Interviewer: The target is a YbgC/FadM family acyl-CoA thioesterase from Paracoccaceae.

Target sequence: MTHECRFRVYYEDTDMAGVMYYANHLKFMERGRSEAVAAAGIDQATLLAGQGLAFVVRRVEIDYHSPARFGEELRVLTRMLRIGGASIEMAQELRVRDRLVASARVTVACMTASGGIGRLSAEIRQALAGLGAGSA

Starting binder sequence: MRREKRFTRKVLARLDNGYLVVGNVYVVPSDDDTIKSVRIDFPGAVRSSEAWEALNFALREFFRRR

Computed backbone of the complex, before any changes:
Amino acid sequence: MTHECRFRVYYEDTDMAGVMYYANHLKFMERGRSEAVAAAGIDQATLLAGQGLAFVVRRVEIDYHSPARFGEELRVLTRMLRIGGASIEMAQELRVRDRLVASARVTVACMTASGGIGRLSAEIRQALAGLGAGSA
Amino acid sequence: MRREKRFTRKVLARLDNGYLVVGNVYVVPSDDDTIKSVRIDFPGAVRSSEAWEALNFALREFFRRR
Repeated sequence: MTHECRFRVYYEDTDMAGVMYYANHLKFMERGRSEAVAAAGIDQATLLAGQGLAFVVRRVEIDYHSPARFGEELRVLTRMLRIGGASIEMAQELRVRDRLVASARVTVACMTASGGIGRLSAEIRQALAGLGAGSA
Repeated sequence: MRREKRFTRKVLARLDNGYLVVGNVYVVPSDDDTIKSVRIDFPGAVRSSEAWEALNFALREFFRRR
């Protein structure tokens, strides 16, 4: 199932010509992942404060298909590909209307406050597995 | 593409606990020197902001050499 959220491209996201700079695609994708996780019922602030766990990035693969420009509305689409014991693989797309701007695969890991590998509880894995079953 | 099909840069990210993580950014340009694809690998994993900074750093080097 695919989660969607939307953001507007402002000049602060673009170069002088109004074209969104390549690193900013990752910023919008991160916001999309955060929203998808929240939609699954996972409160990241509570995970950090209560368990000392945070989600971190291990790998990003991104293909750039077309530019995004000032004033356009970005649709950020996120779906789970694999949910492991310590890592999650997600597929993400950025679209303007139906035009594909970028596609990506992102591997996220769980890390403790001390910098070690954290593990996803069964409860968290179940919540993530339910993502998109009844959500937008 | 004249000579290089890919551009690779080793990058460093500083974690909140002070540890440094070494990673790689791989950039594949298109024929017109825009960016076709990127891969960012951090074996030690990093925050999204460190991945953004690593990409920005690698791309500044890529475009400077062009």

Designer: All structures and binding outcomes here are computed predictions, not experimental measurements.

Interviewer: The first trial changes the binder's Leu55 to Tyr. What happens?

Designer: The predicted effect is negative. Leu55, on the binder's helix, rests against the target's Ala23 and Leu26. With Tyr, no reliable pose emerges, perhaps because the polar ring fits that nonpolar spot poorly. The starting binder remains the working design.

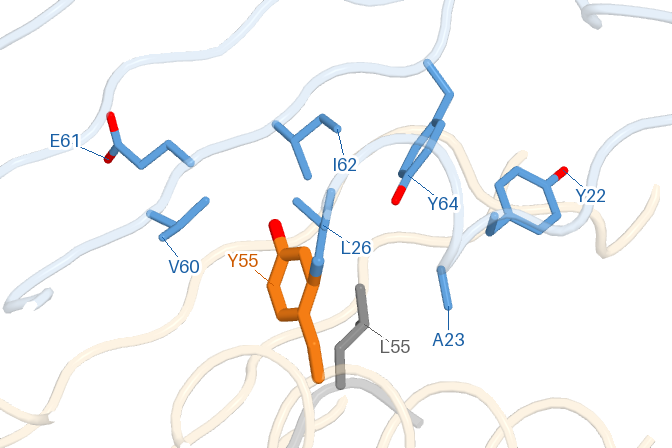
Leu55 to Tyr near the target's Ala23 and Leu26, with the old side chain gray, the new one orange and target residues blue. Throughout, dashed lines are the polar contacts of just the one model drawn; some don't hold up in repeat predictions, and the text doesn't count them.

Interviewer: What about Phe42 to Tyr, Ser48 to Asn and Trp52 to Tyr in the binder?

Designer: Together they are predicted to weaken binding. Tyr42 adds packing and Asn48 keeps serine's contacts. Tyr52 reaches the target's Ala23 and Asn24 but loses tryptophan's hold on Leu26 and Glu30, which may be the cost.

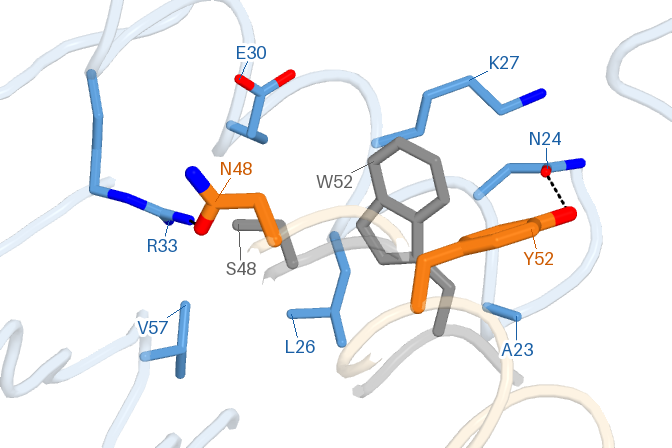
Trp52 to Tyr and Ser48 to Asn, with the target's Leu26, Lys27, Glu30 and Arg33.

Interviewer: And Leu55 to Phe, Leu59 to Phe and Arg60 to Tyr?

Designer: That is expected to be a weaker binder, and its placement is uncertain. The leucines originally cover the target's Tyr22, Ala23 and Leu26, while Arg60 has no lasting contact. Added rings may crowd this helix face.

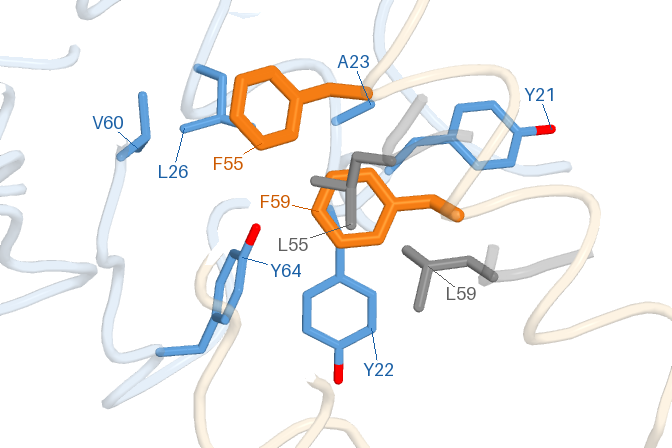
Leu55 to Phe and Leu59 to Phe, near the target's Tyr22, Ala23 and Leu26.

Interviewer: Suppose Leu55 to Phe comes with Val38 to Ile and Arg39 to Gln?

Designer: The predicted effect is negative. Phe55 keeps leucine's contacts, and Gln39 turns a like-charge encounter with the target's Arg59 into a hydrogen bond. However, Ile38, on the binder's pairing strand, loses packing against the target's Ile62. No single replacement can be blamed.

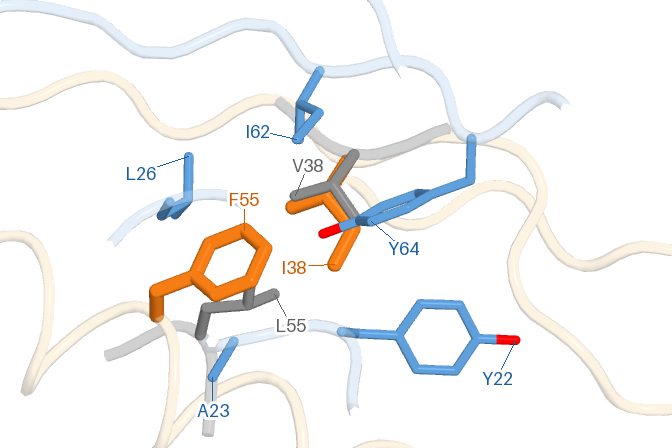
Leu55 to Phe and Val38 to Ile, with the target's Leu26, Ile62 and Tyr64.

Interviewer: How do Asp41 to Glu, Phe42 to Trp and Arg60 to Asp fare?

Designer: They are predicted to weaken binding. Glu41 preserves the salt bridge to the target's Arg59, Trp42 preserves the backbone bond to Arg58, and binder position 60 stays off the interface. The contacts leave the loss unexplained.

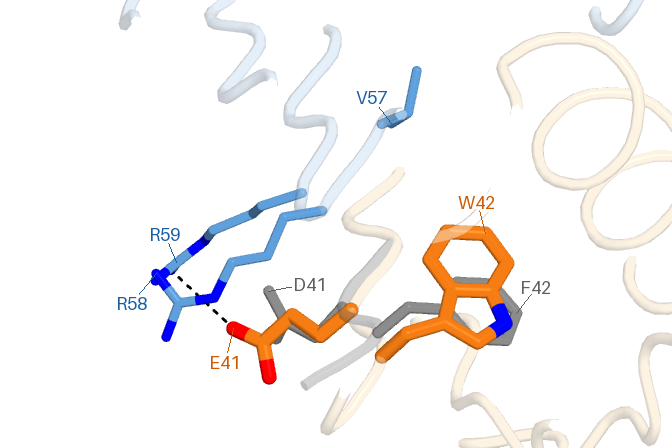
Asp41 to Glu and Phe42 to Trp, beside the target's Arg58 and Arg59.

Interviewer: Next are Arg39 to Glu, Ile40 to Gln and Arg47 to Gly.

Designer: The predicted effect is strongly negative, leaving no dependable pose. Arg47 only grazes the target, but Ile40 lies against its Val60, where a polar amide may fit badly. Glu39 could also trade repulsion from the target's Arg59 for repulsion from Glu61.

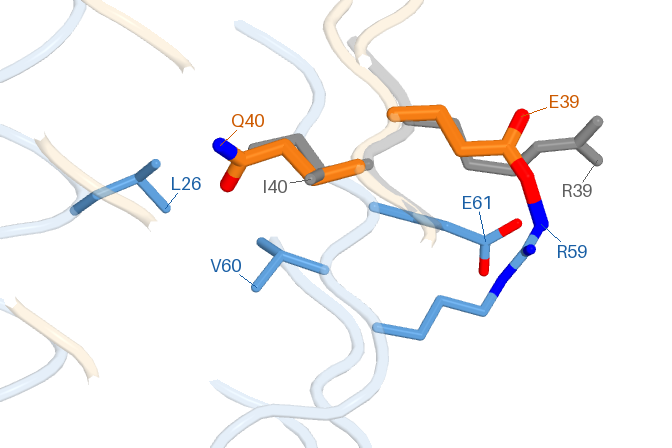
Arg39 to Glu and Ile40 to Gln, with the target's Arg59, Val60 and Glu61.

Interviewer: What does Ser48 to Met do alone?

Designer: It is predicted to weaken binding. This helix position gains packing on the target's Leu26 and Val57 but gives up its hydrogen bond to Arg33. That polar link seems worth more than the extra nonpolar contact.

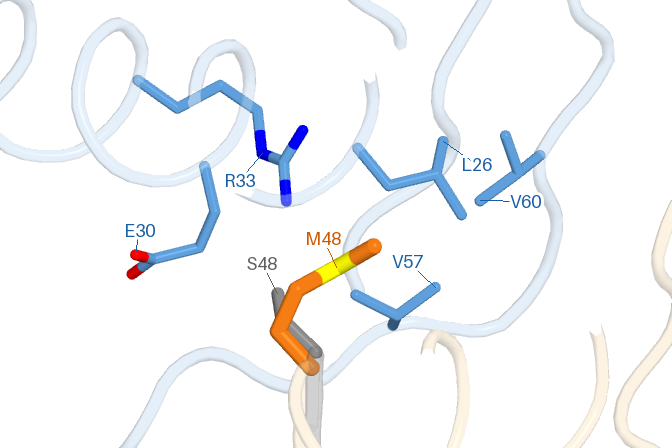
Ser48 to Met among the target's Leu26, Glu30, Arg33 and Val57.

Interviewer: And Thr34 to Ser, Pro43 to Leu and Ala45 to Tyr, in the binder's loops?

Designer: This is expected to be a weaker binder. Positions 34 and 43 remain marginal to the interface. Tyr45 keeps alanine's contacts with the target's Val56 and Arg58 and adds Ala109, Met111 and Ile117, yet the wider footprint doesn't pay off.

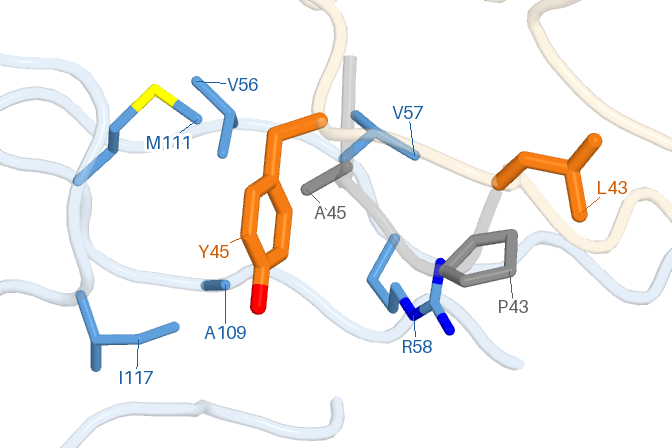
Ala45 to Tyr and Pro43 to Leu, near the target's Val56, Arg58 and Met111.

Interviewer: What about Ala51 to Gln?

Designer: The predicted effect is negative. Ala51, in the helix, just brushes the target's Leu26, and Gln finds no stable partner. The binder also loses Ile40's packing on the target's Val60 and Val46's backbone bond to Val57, suggesting that the longer side chain shifts the fit.

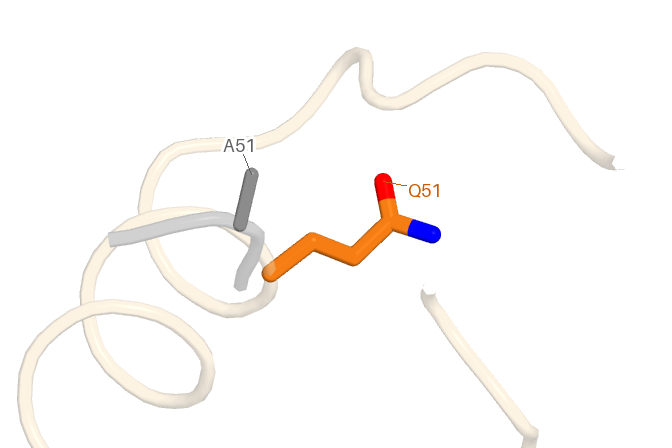
Ala51 to Gln, with the old binder laid onto the new pose and no target residue close enough to draw.

Interviewer: Then Val38 to Leu, Val46 to Tyr and Leu59 to Glu?

Designer: They are predicted to weaken binding greatly, with no trustworthy pose. Both valines originally bond to the target's strand through their backbones, and Leu59 packs on its Tyr22. Extra bulk along the strand or a charge at that nonpolar contact could be responsible.

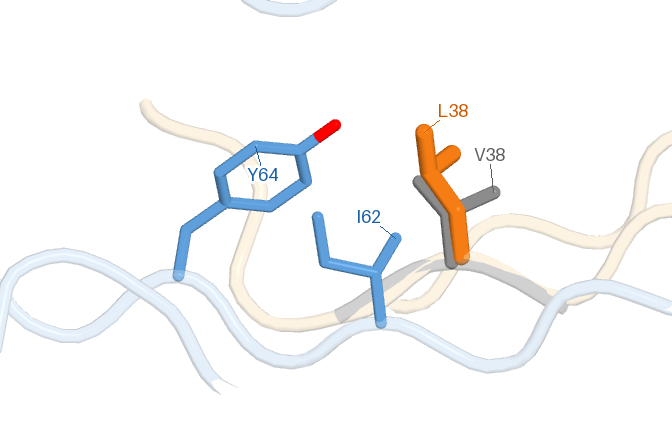
Val38 to Leu beside the target's Ile62 and Tyr64.

Interviewer: What if Ala45 to Tyr comes by itself?

Designer: The predicted effect is negative. The ring extends alanine's reach to the target's Ala109 and Met111, so lost packing isn't the explanation. The loop may accommodate bulk poorly.

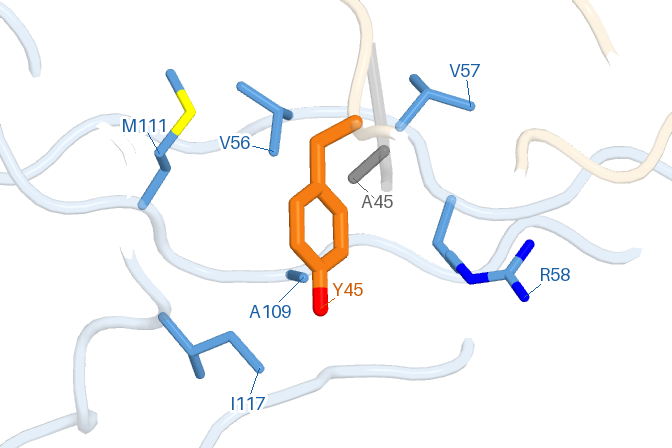
Ala45 to Tyr, with the target's Val56, Arg58, Ala109 and Met111.

Interviewer: And Arg39 to Val?

Designer: This is expected to be a much stronger binder, and it becomes the working design. Valine packs on the target's Arg59 and Glu61 without arginine's like-charge conflict. Elsewhere, the binder's Ile40, Trp52 and Leu59 gain contacts with the target's helix. Charge relief and valine's preference for strands probably both help. Gln and Glu also remove the charge, but their trials include other replacements.

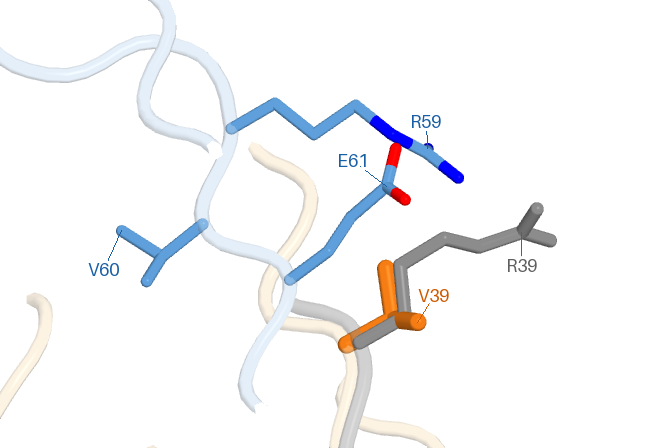
Arg39 to Val against the target's Arg59 and Glu61.

Interviewer: From there, what about Ile40 to Lys, Asp41 to Glu and Phe63 to Val?

Designer: The predicted effect is strongly negative, and the pose becomes unreliable. Ile40 now packs on the target's Leu26 and Val60, a likely poor setting for lysine's charge. The other replacements lengthen the acid paired with the target's Arg59 and remove the ring lying on Tyr22.

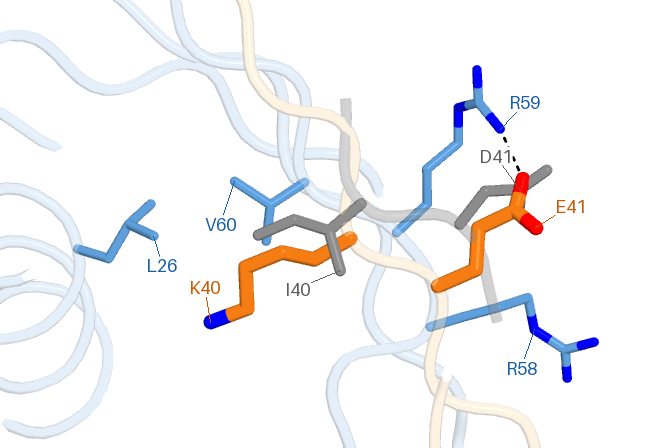
Ile40 to Lys and Asp41 to Glu, with the target's Leu26, Arg59 and Val60.

Interviewer: How about Glu4 to Asp, Tyr19 to Arg and Ala45 to Gly?

Designer: They are predicted to strengthen binding, and all carry into the working design. Binder positions 4 and 19 have no persistent target contact, while Gly45 trades packing on the target's Val56 for glancing contact with Val56, Val57 and Arg58. Glycine may ease the loop's turn, but the contacts don't explain the gain and no replacement is isolated.

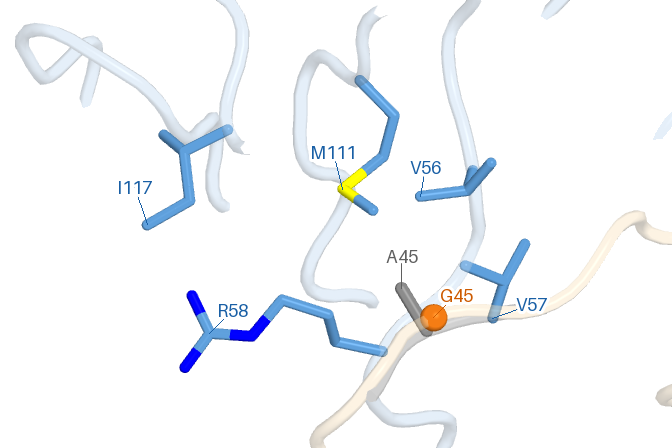
Ala45 to Gly near the target's Val56, Val57 and Arg58.

Interviewer: And Ile35 to Pro, Gly45 to Pro and Trp52 to Val?

Designer: The result is expected to be a far weaker binder. Pro35, lacking an amide hydrogen, loses the backbone bond to the target's Tyr22. Val52 forfeits tryptophan's hydrogen bonds to the target's Ala23 and Asn24. Pro45 packs on Val56 but may stiffen the loop. Any of these could contribute.

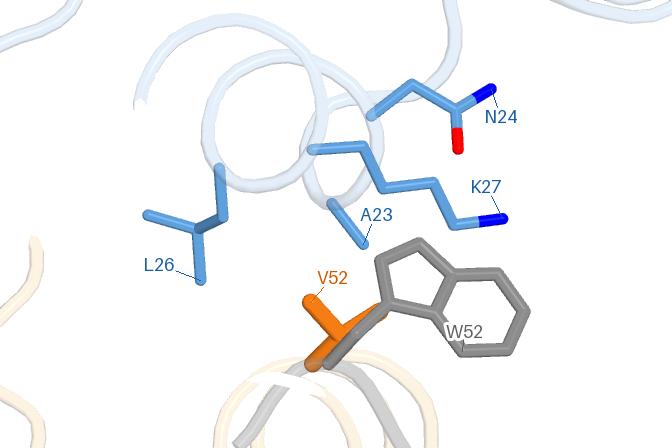
Trp52 to Val, with the target's Ala23, Asn24, Leu26 and Lys27.

Interviewer: What does Ile35 to Val do?

Designer: The predicted effect is neutral, so the working design keeps Ile. Valine retains the backbone bond to the target's Tyr22 and the packing on Tyr22 and Tyr64, suggesting that isoleucine's extra carbon matters little.

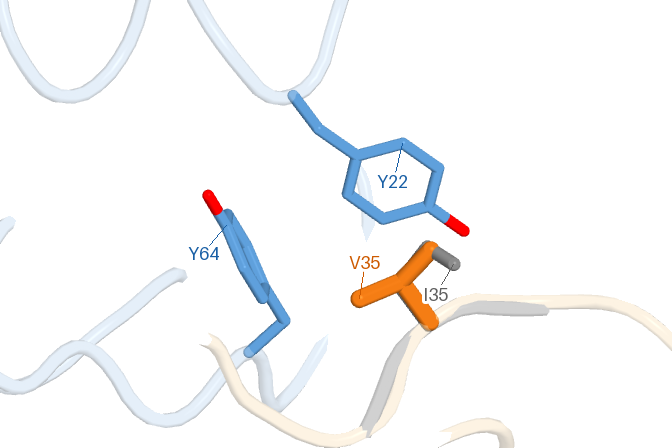
Ile35 to Val beside the target's Tyr22 and Tyr64.

Interviewer: And Val38 to Met, Val46 to Trp and Leu55 to Val?

Designer: These are predicted to weaken binding sharply. Met38 keeps its contacts and Trp46 adds some, but the shorter Val55 scarcely reaches the target's Ala23 and Leu26. The binder's Ser48 and Trp52 also lose hydrogen bonds, to Arg33 and Ala23 respectively, so the helix may sit less snugly.

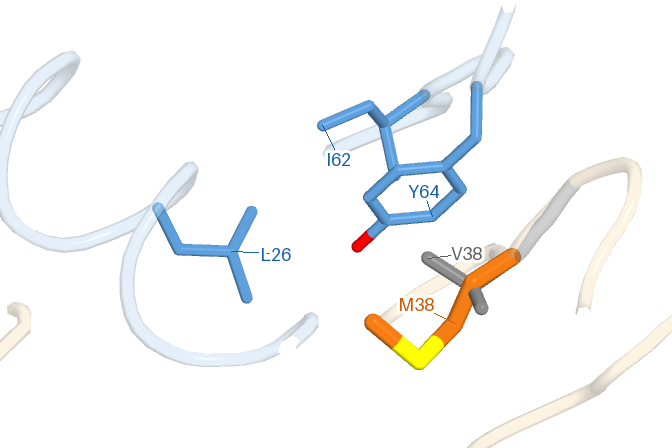
Val38 to Met, with the target's Leu26, Ile62 and Tyr64.

Interviewer: Which design comes out best overall?

Designer: The one carrying Arg39 to Val, Glu4 to Asp, Tyr19 to Arg and Ala45 to Gly. It is expected to be a much stronger binder than the start, with a confidently modelled interface.

Final sequence: MRRDKRFTRKVLARLDNGRLVVGNVYVVPSDDDTIKSVVIDFPGGVRSSEAWEALNFALREFFRRR

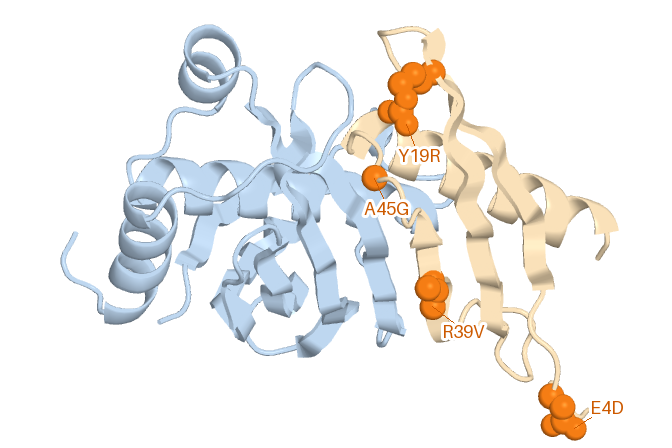
The final complex, with the target pale blue, the binder pale orange and side chains that differ from the start as orange spheres.

Interviewer: What does this target want from a binder?

Designer: The predictions favor backbone pairing with the target's strand from Val57 to Tyr64, through binder positions 36, 38, 40, 42 and 46. They favor branched nonpolar side chains at 38, 39 and 40, Asp41 opposite the target's Arg59, and Ile or Val at 35. On the binder's helix, they favor Ser48 bonding to the target's Arg33, a small residue at 51, Trp52 for packing and hydrogen bonding, and Leu55, Leu59 and Phe63 covering the target's Tyr22, Ala23 and Leu26.

Single replacements argue against Arg at binder position 39, Tyr at 45 or 55, Met at 48 and Gln at 51. Combined trials more tentatively warn against polar residues at 40, proline at 35, and shrinking 52 or 55. Extra contact alone does not assure stronger predicted binding.